Side-chain substitutions in a minibinder against the BTB domain of mimivirus L35

The starting design was a 92-residue minibinder modelled against the BTB domain of the putative BTB/POZ domain-containing protein L35 from Acanthamoeba polyphaga mimivirus. All structures and binding effects described here were computed, and none was measured.

Target sequence: TDLKLTLVDDYQQSITINVHKIILYIKCTFFEKLLLFNDGNITEKTINVPNVYVCRDIIESFYLVDNKSEVD

Starting binder sequence: SEEEEAELVSPETKQELIDILANTLEKAKGKKQPYISMKNILRIKRIIKKHNVKKAVLEHVMDKLAEKYKDMPKKVKALKKQLLLIYEMFNN

A model of the two together, with the target as the first chain:
């Protein structure tokens, strides 16, 4: 891993997860913009989210293999 | 445009979203906050992608839930934030 991501929510809960910048960059436009704004060299970042566990689960889902695209 | 919203999403798709979110609110009774499970995150993601569900549709669904669950407005608001997080983080 190359990024230590700290999540803080409205209930003052905080968790830290270790993630890969490239996965976040590819899977999520929000993180793509966050990483570009910080020039990609950061090793730690704190973000405010509605719920730390929901956000953690969303991020973990980026690591799952998608069987096919269902986009239109 | 509410007409475009209605055209893109069937009543059955809206009802599926309502059922998932209503169940989440029912499980949140007696708790501090609602929690959308990983299983339901993935179900909501699939519904959004398959039917090209837009933010306005999700807001409409949450407005209907706010009417049904008038007795727990803070939890409805918290659930809406979680739903929109799912939308924003998977919308690309």
């Amino acid at each position: 891993t190359d990024l230590k991501l700290t999540l803080v929510d409205d209930y003052q809960q905080s968790i830290t997860i270790n993630v890969h910048k490239i996965i976040l960059y590819i899977k999520c436009t929000f993180f793509e913009k966050l990483l570009l704004f910080n020039d990609g060299n950061i090793t730690e970042k704190t973000i405010n989210v509605p719920n730390v566990y929901v956000c953690r689960d969303i991020i973990e889902s980026f690591y799952l293999v998608d069987n096919k695209s269902e986009v239109d | 445009s509410e007409e475009e919203e209605a055209e893109l999403v069937s009543p059955e798709t809206k009802q599926e979203l309502i059922d998932i979110l209503a169940n989440t609110l029912e499980k949140a009774k007696g708790k501090k906050q609602p929690y959308i499970s990983m299983k339901n995150i993935l179900r909501i993601k699939r519904i959004i992608k398959k039917h090209n569900v837009k933010k306005a549709v999700l807001e409409h669904v949450m407005d209907k839930l706010a009417e049904k669950y008038k007795d727990m407005p803070k939890k409805v608001k918290a659930l809406k934030k979680q739903l929109l997080l799912i939308y924003e983080m998977f919308n690309n």

The binder's fifth helix laid Leu85, Ile86, Met89 and Phe90 against a largely hydrophobic target surface formed by Cys28, Phe31, Pro50, Cys55, Ile58 and Phe62. Binder residues Lys81, Gln82 and Asn92 flanked this patch. Met38 and Ile41 of the binder's third helix met target Asp57 and Ile58, respectively, while Gln33 and Tyr35 in the preceding loop supplied hydrogen bonds. Each variant was made from the parent sequence, meaning the best design at that point.

1. Q82R and M89F were introduced together in the fifth helix. Gln82 had rested on target Asn51 and Val54, and Met89 on target Cys28, Phe31, Cys55, Ile58 and Phe62. With this pair, predicted binding weakened greatly, and neither substitution was kept. The binder could not be placed reliably on the target, so no new contacts could be assigned. Either larger side chain might have disturbed the fit.

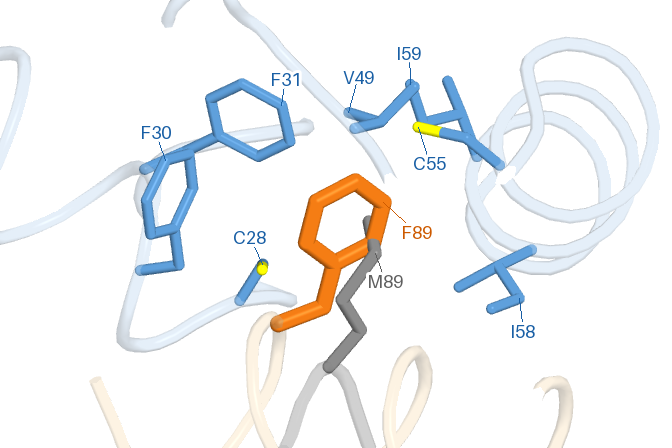
The M89F substitution, with the old side chain in gray, the new one in orange, and target Cys28, Phe30, Phe31, Cys55 and Ile58 among the residues in blue. Each close-up shows one of several predicted models, with close polar atoms joined by dashes; a bond that most other predictions lack is treated as absent in the text.

2. L42I altered a third-helix leucine that only grazed target Ser61 and Leu64. Once it was in place, the binder was predicted to bind far more loosely, and Leu42 was retained. Ile42 kept a marginal contact with target Leu64, and binder Ile41 now reached target Asp57. These small changes do not explain the loss, although a β-branched residue may have upset the helix or its packing within the binder.

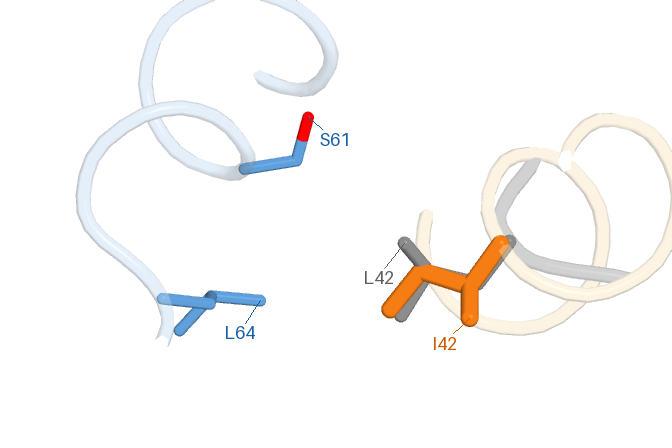
The L42I substitution beside target Ser61 and Leu64.

3. Y35R replaced a loop tyrosine that lay against target Tyr53 and Val54 and hydrogen-bonded to Asp57. The variant gained predicted affinity and became the parent sequence. Arg35 still leaned on target Tyr53, but sat near the like charge of target Arg56. The contacts offer no clear reason for the gain; a flexible side chain may simply have suited this site better than a rigid ring.

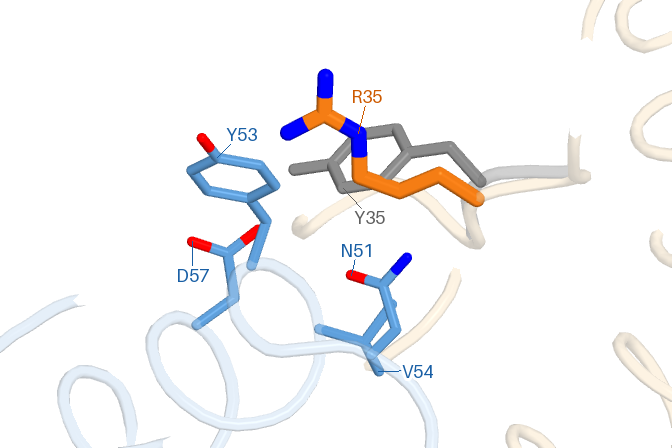
The Y35R substitution with target Asn51, Tyr53, Val54 and Asp57.

4. P34I changed the adjacent loop proline, which had only brushed target Asn51. With P34I, computed binding held roughly steady, and the parent sequence stood. Ile34 lay at the fringe of target Tyr11 and Asn51. Binder Gln33 switched its hydrogen bond from target Asn51 to Gln13, and binder Ile86 lost its packing against target Ile58. The new hydrophobic side chain apparently found little surface to cover.

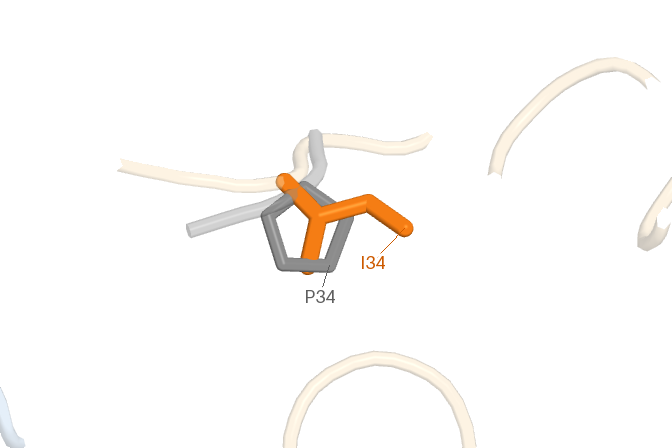
The P34I substitution, with no target residue near enough to be drawn.

5. L85Y placed an aromatic ring in the fifth helix, where leucine had contacted target Pro50, Cys55 and Ile58. Once it was introduced, the binder was predicted to bind more tightly, and Tyr85 was carried forward. The tyrosine kept those partners and extended to target Val49, while binder Met89 exchanged target Cys55 for Phe30. The ring probably filled this hydrophobic site more completely than leucine had.

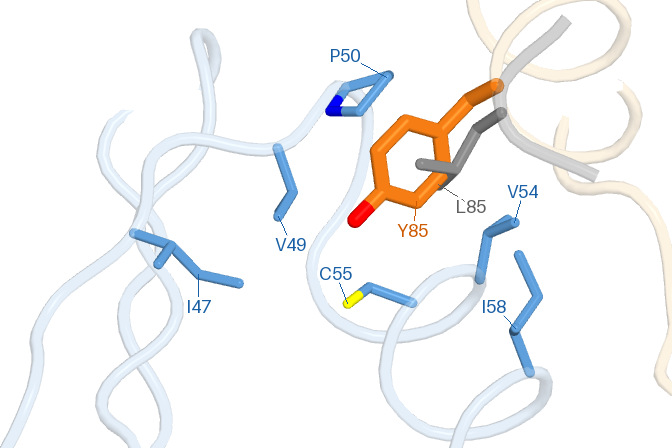
The L85Y substitution among target Ile47, Val49, Pro50, Val54, Cys55 and Ile58.

6. M38K was combined with Y85F. Met38, in the third helix, had lain against target Asp57, and Tyr85 against target Val49, Pro50, Cys55 and Ile58. The double variant gained modelled affinity, and both substitutions entered the parent sequence. Lys38 stayed on target Asp57 and added a salt bridge to Glu60, while Phe85 preserved the tyrosine's contacts. A positive charge plausibly suited the acidic patch, as a ring without a hydroxyl suited the nonpolar site, but their contributions could not be separated.

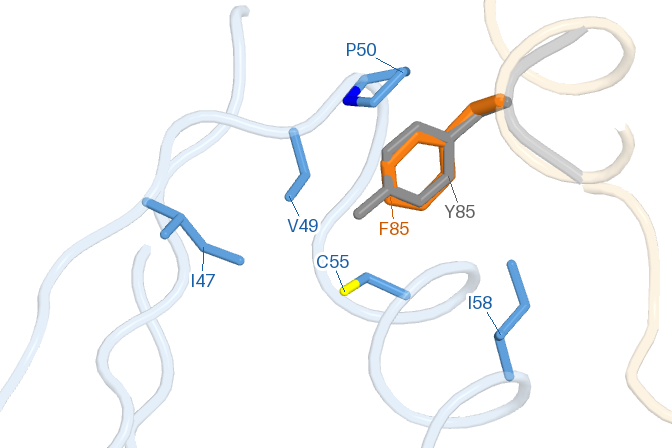
The Y85F substitution among target Ile47, Val49, Pro50, Cys55 and Ile58.

7. Q82Y and N92Y put tyrosines on either side of the hydrophobic patch. Gln82 had touched target Asn51 and Val54, and the binder's terminal Asn92 had hydrogen-bonded to target Thr29 and to the backbone of Lys27 and Thr29. With both tyrosines, predicted binding fell sharply, and the pair was discarded. Tyr82 formed hydrogen bonds to target Tyr11 and Asn51 and lay against Pro50, Asn51 and Val54, whereas Tyr92 found no stable partner. Binder Lys81 lost contact with target Pro50, and binder Lys38 gained packing against target Glu60. Loss of the terminal hydrogen bonds, crowding around Tyr82, or both may have outweighed the added interactions.

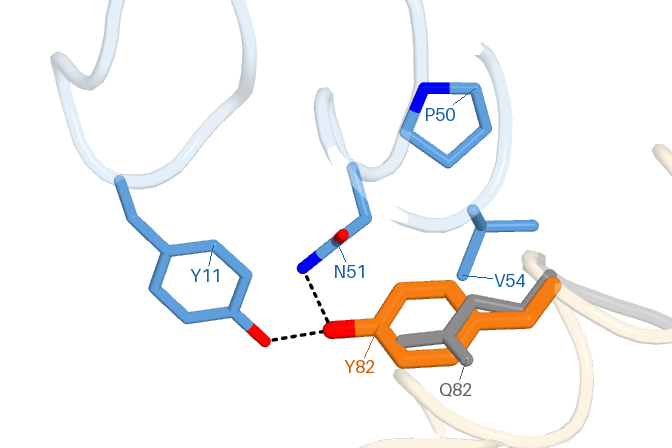
The Q82Y substitution with target Tyr11, Pro50, Asn51 and Val54.

8. R35L removed the loop arginine, which in the current parent sequence rested on target Tyr53, lay near Arg56 and formed a salt bridge with Asp57. The variant kept about the same predicted affinity and was not carried forward. Leu35 only skimmed target Asn51, Tyr53 and Val54, and binder Ile86 settled against target Val54. Losing an attraction and a repulsion together may have balanced out. The result also suggested that the earlier gain owed more to removing tyrosine than to adding charge.

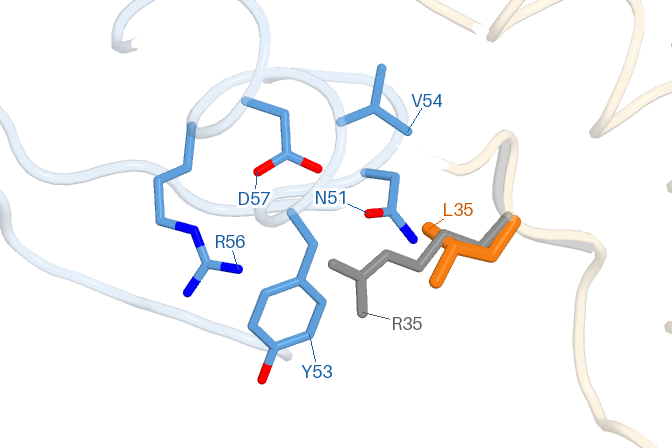
The R35L substitution with target Asn51, Tyr53, Val54, Arg56 and Asp57.

9. F90A reduced to a methyl group the fifth-helix side chain that lay on target Ile58 and Phe62. Once this change was made, the modelled binder held the target far more loosely, so Phe90 remained. Ala90 made no lasting contact with the target. Binder Ile86 gained packing against target Ile58, but this apparently could not replace the hydrophobic surface buried by the ring.

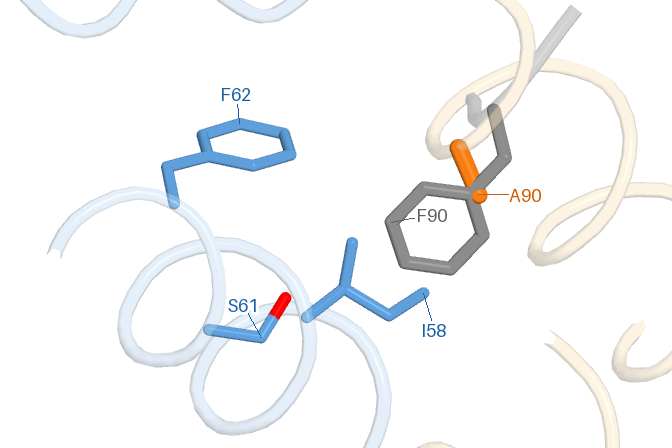
The F90A substitution beside target Ile58, Ser61 and Phe62.

10. K81L and I86V were made together in the fifth helix. Lys81 had formed a salt bridge with target Asp10 and leaned on Pro50, while Ile86 lay only lightly against target Val54 and Ile58. With these substitutions, predicted binding was essentially unchanged, and neither was kept. Leu81 retained target Pro50 but gave up the salt bridge, and Val86 remained as peripheral as the isoleucine. Unless the two changes offset each other, the salt bridge contributed little, as is common for ion pairs exposed to water.

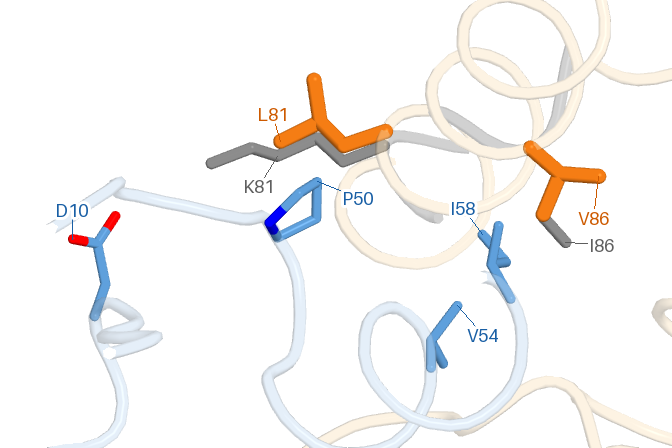
The K81L and I86V substitutions with target Asp10, Pro50, Val54 and Ile58.

11. F85V put a small, branched side chain where the ring had contacted target Val49, Pro50, Cys55 and Ile58. The variant lost much of its computed affinity and was set aside. Val85 reached only target Pro50 and Cys55, although binder Ile86 picked up target Ile58. Together with the gain on going from leucine to tyrosine, this suggested that the site needed a side chain large enough to span it. Valine's low helix propensity may have added to the cost.

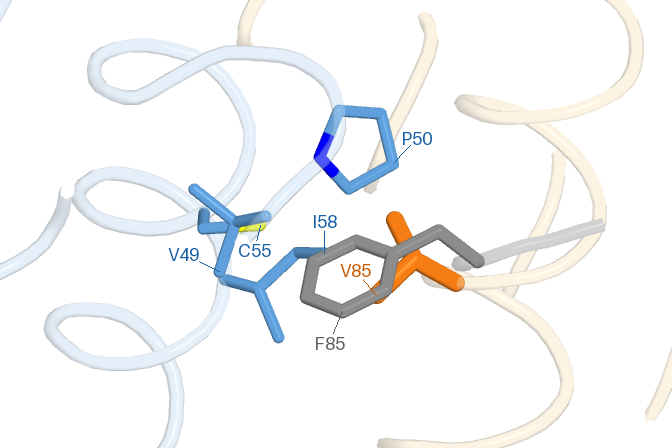
The F85V substitution among target Val49, Pro50, Cys55 and Ile58.

12. P34T was paired with K38Y. Pro34 had scarcely met target Asn51, whereas Lys38 had lain on target Asp57 and formed a salt bridge with Glu60. Once both were in place, the binder was expected to bind much as before, and the parent sequence was retained. Thr34 made a backbone hydrogen bond to target Tyr11, and binder Gln33 gained a hydrogen bond to target Gln13. Tyr38 stayed on target Asp57, but the salt bridge was gone. Either the new bonds compensated, or the charge at binder position 38 mattered little.

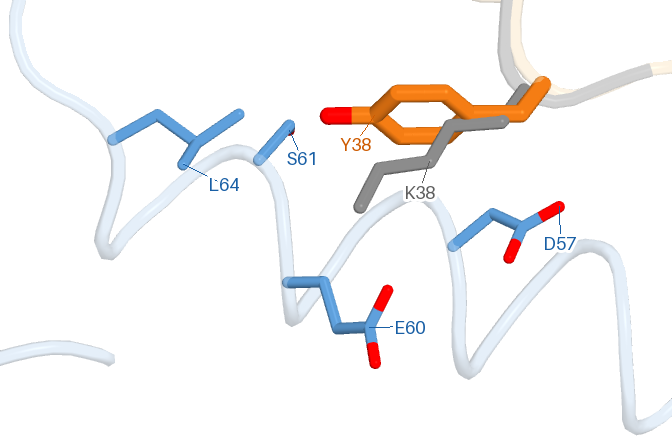
The K38Y substitution with target Asp57, Glu60, Ser61 and Leu64.

13. Q33Y replaced the loop glutamine that rested on target Tyr11 and hydrogen-bonded to Asn51. With Q33Y, modelled binding stayed about level, and Gln33 was kept. Tyr33 also lay against target Tyr11 but directed its hydrogen bond to Gln13. One polar contact seems to have been traded for another of similar worth.

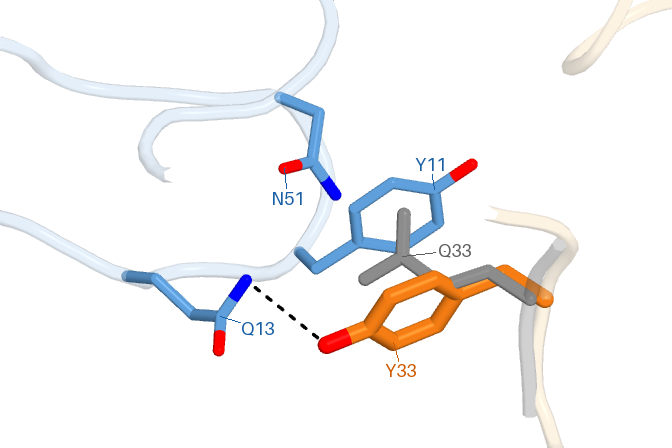
The Q33Y substitution with target Tyr11, Gln13 and Asn51.

14. M89I introduced a β-branched residue where methionine had fitted among target Cys28, Phe30, Phe31 and Ile58. Once it was made, the binder was predicted to bind much more weakly, and the variant was dropped. Ile89 contacted target Cys28, Phe30 and Phe62 but no longer Phe31 or Ile58, and binder Asn92 lost a hydrogen bond to target Thr29. The shorter, stiffer side chain probably could not follow methionine into the pocket, and may have shifted the binder's C-terminus.

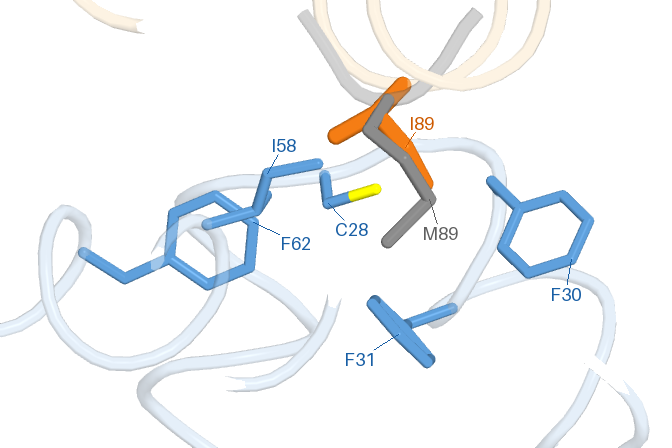
The M89I substitution among target Cys28, Phe30, Phe31, Ile58 and Phe62.

15. P34Q exchanged the loop proline, at the edge of target Asn51, for a longer polar residue. The variant roughly kept its predicted affinity, leaving the parent sequence unchanged. Gln34 made only glancing contact with target Tyr11 and Asn51. Binder Gln33 gained a hydrogen bond to target Gln13, as it had with the other replacements of Pro34, so removing proline may have let the loop adjust without net benefit.

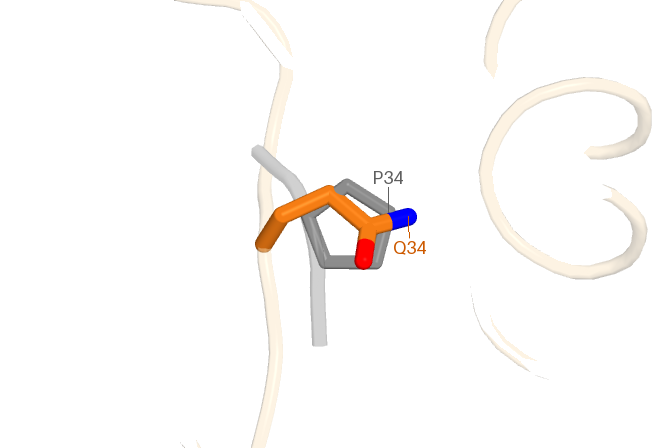
The P34Q substitution, with no target residue close enough to be shown.

16. M89F was made alone, replacing the methionine that touched target Cys28, Phe30, Phe31 and Ile58. With M89F, computed binding weakened greatly, and Met89 was retained. Phe89 kept all those partners and also reached target Cys55, Ile59 and Phe62. Wider contact therefore need not mean a better fit, and the rigid ring may have crowded a pocket to which methionine could adapt. This substitution could have sufficed for the loss in the first variant, leaving the effect of Q82R unknown.

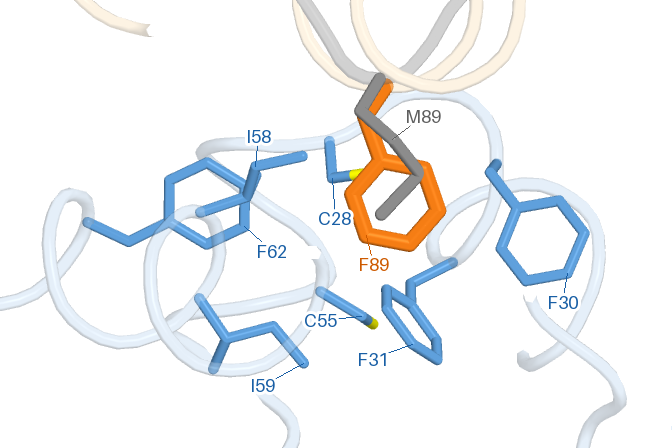
The M89F substitution among target Cys28, Phe30, Phe31, Cys55, Ile58, Ile59 and Phe62.

17. K81R changed the basic residue that paired with target Asp10 and lay against Pro50. The variant kept approximately the same modelled affinity and was not adopted. Arg81 reproduced both the salt bridge and the packing, consistent with a tolerant position at the rim of the interface.

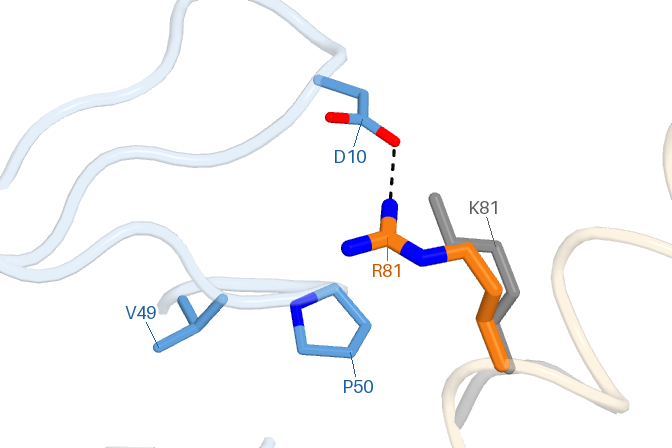
The K81R substitution with target Asp10, Val49 and Pro50.

The best design overall was the sixth variant, which differed from the start by Y35R, M38K and L85F. It was predicted to bind far better than the starting design, and its interface was modelled with confidence.

Final binder sequence: SEEEEAELVSPETKQELIDILANTLEKAKGKKQPRISKKNILRIKRIIKKHNVKKAVLEHVMDKLAEKYKDMPKKVKALKKQLLFIYEMFNN

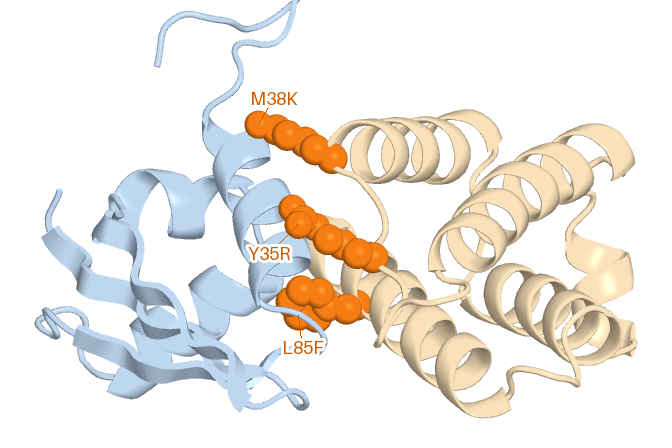
The whole final complex, with the target in pale blue, the binder in pale orange and the side chains that differ from the start as orange spheres.

Taken together, the predictions favored a binder whose fifth helix closely matched the hydrophobic surface around target Ile58. Binder position 85 called for an aromatic ring reaching target Val49, position 89 for a flexible methionine beside target Cys28, Phe30 and Phe31, and position 90 for a large hydrophobic residue such as phenylalanine over target Ile58 and Phe62. They also favored keeping binder Leu42 and, less certainly, Gln82 and Asn92, which were changed only in double variants.

At the periphery, arginine or leucine was preferred to tyrosine at binder position 35. Lysine at position 38 was compatible with target Asp57 and Glu60 without being shown to be necessary, and binder positions 33, 34, 81 and 86 tolerated the substitutions tried. The changes to avoid, according to the predictions, were small side chains at binder positions 85 and 90, isoleucine at 42 or 89, phenylalanine at 89, and paired tyrosines at 82 and 92.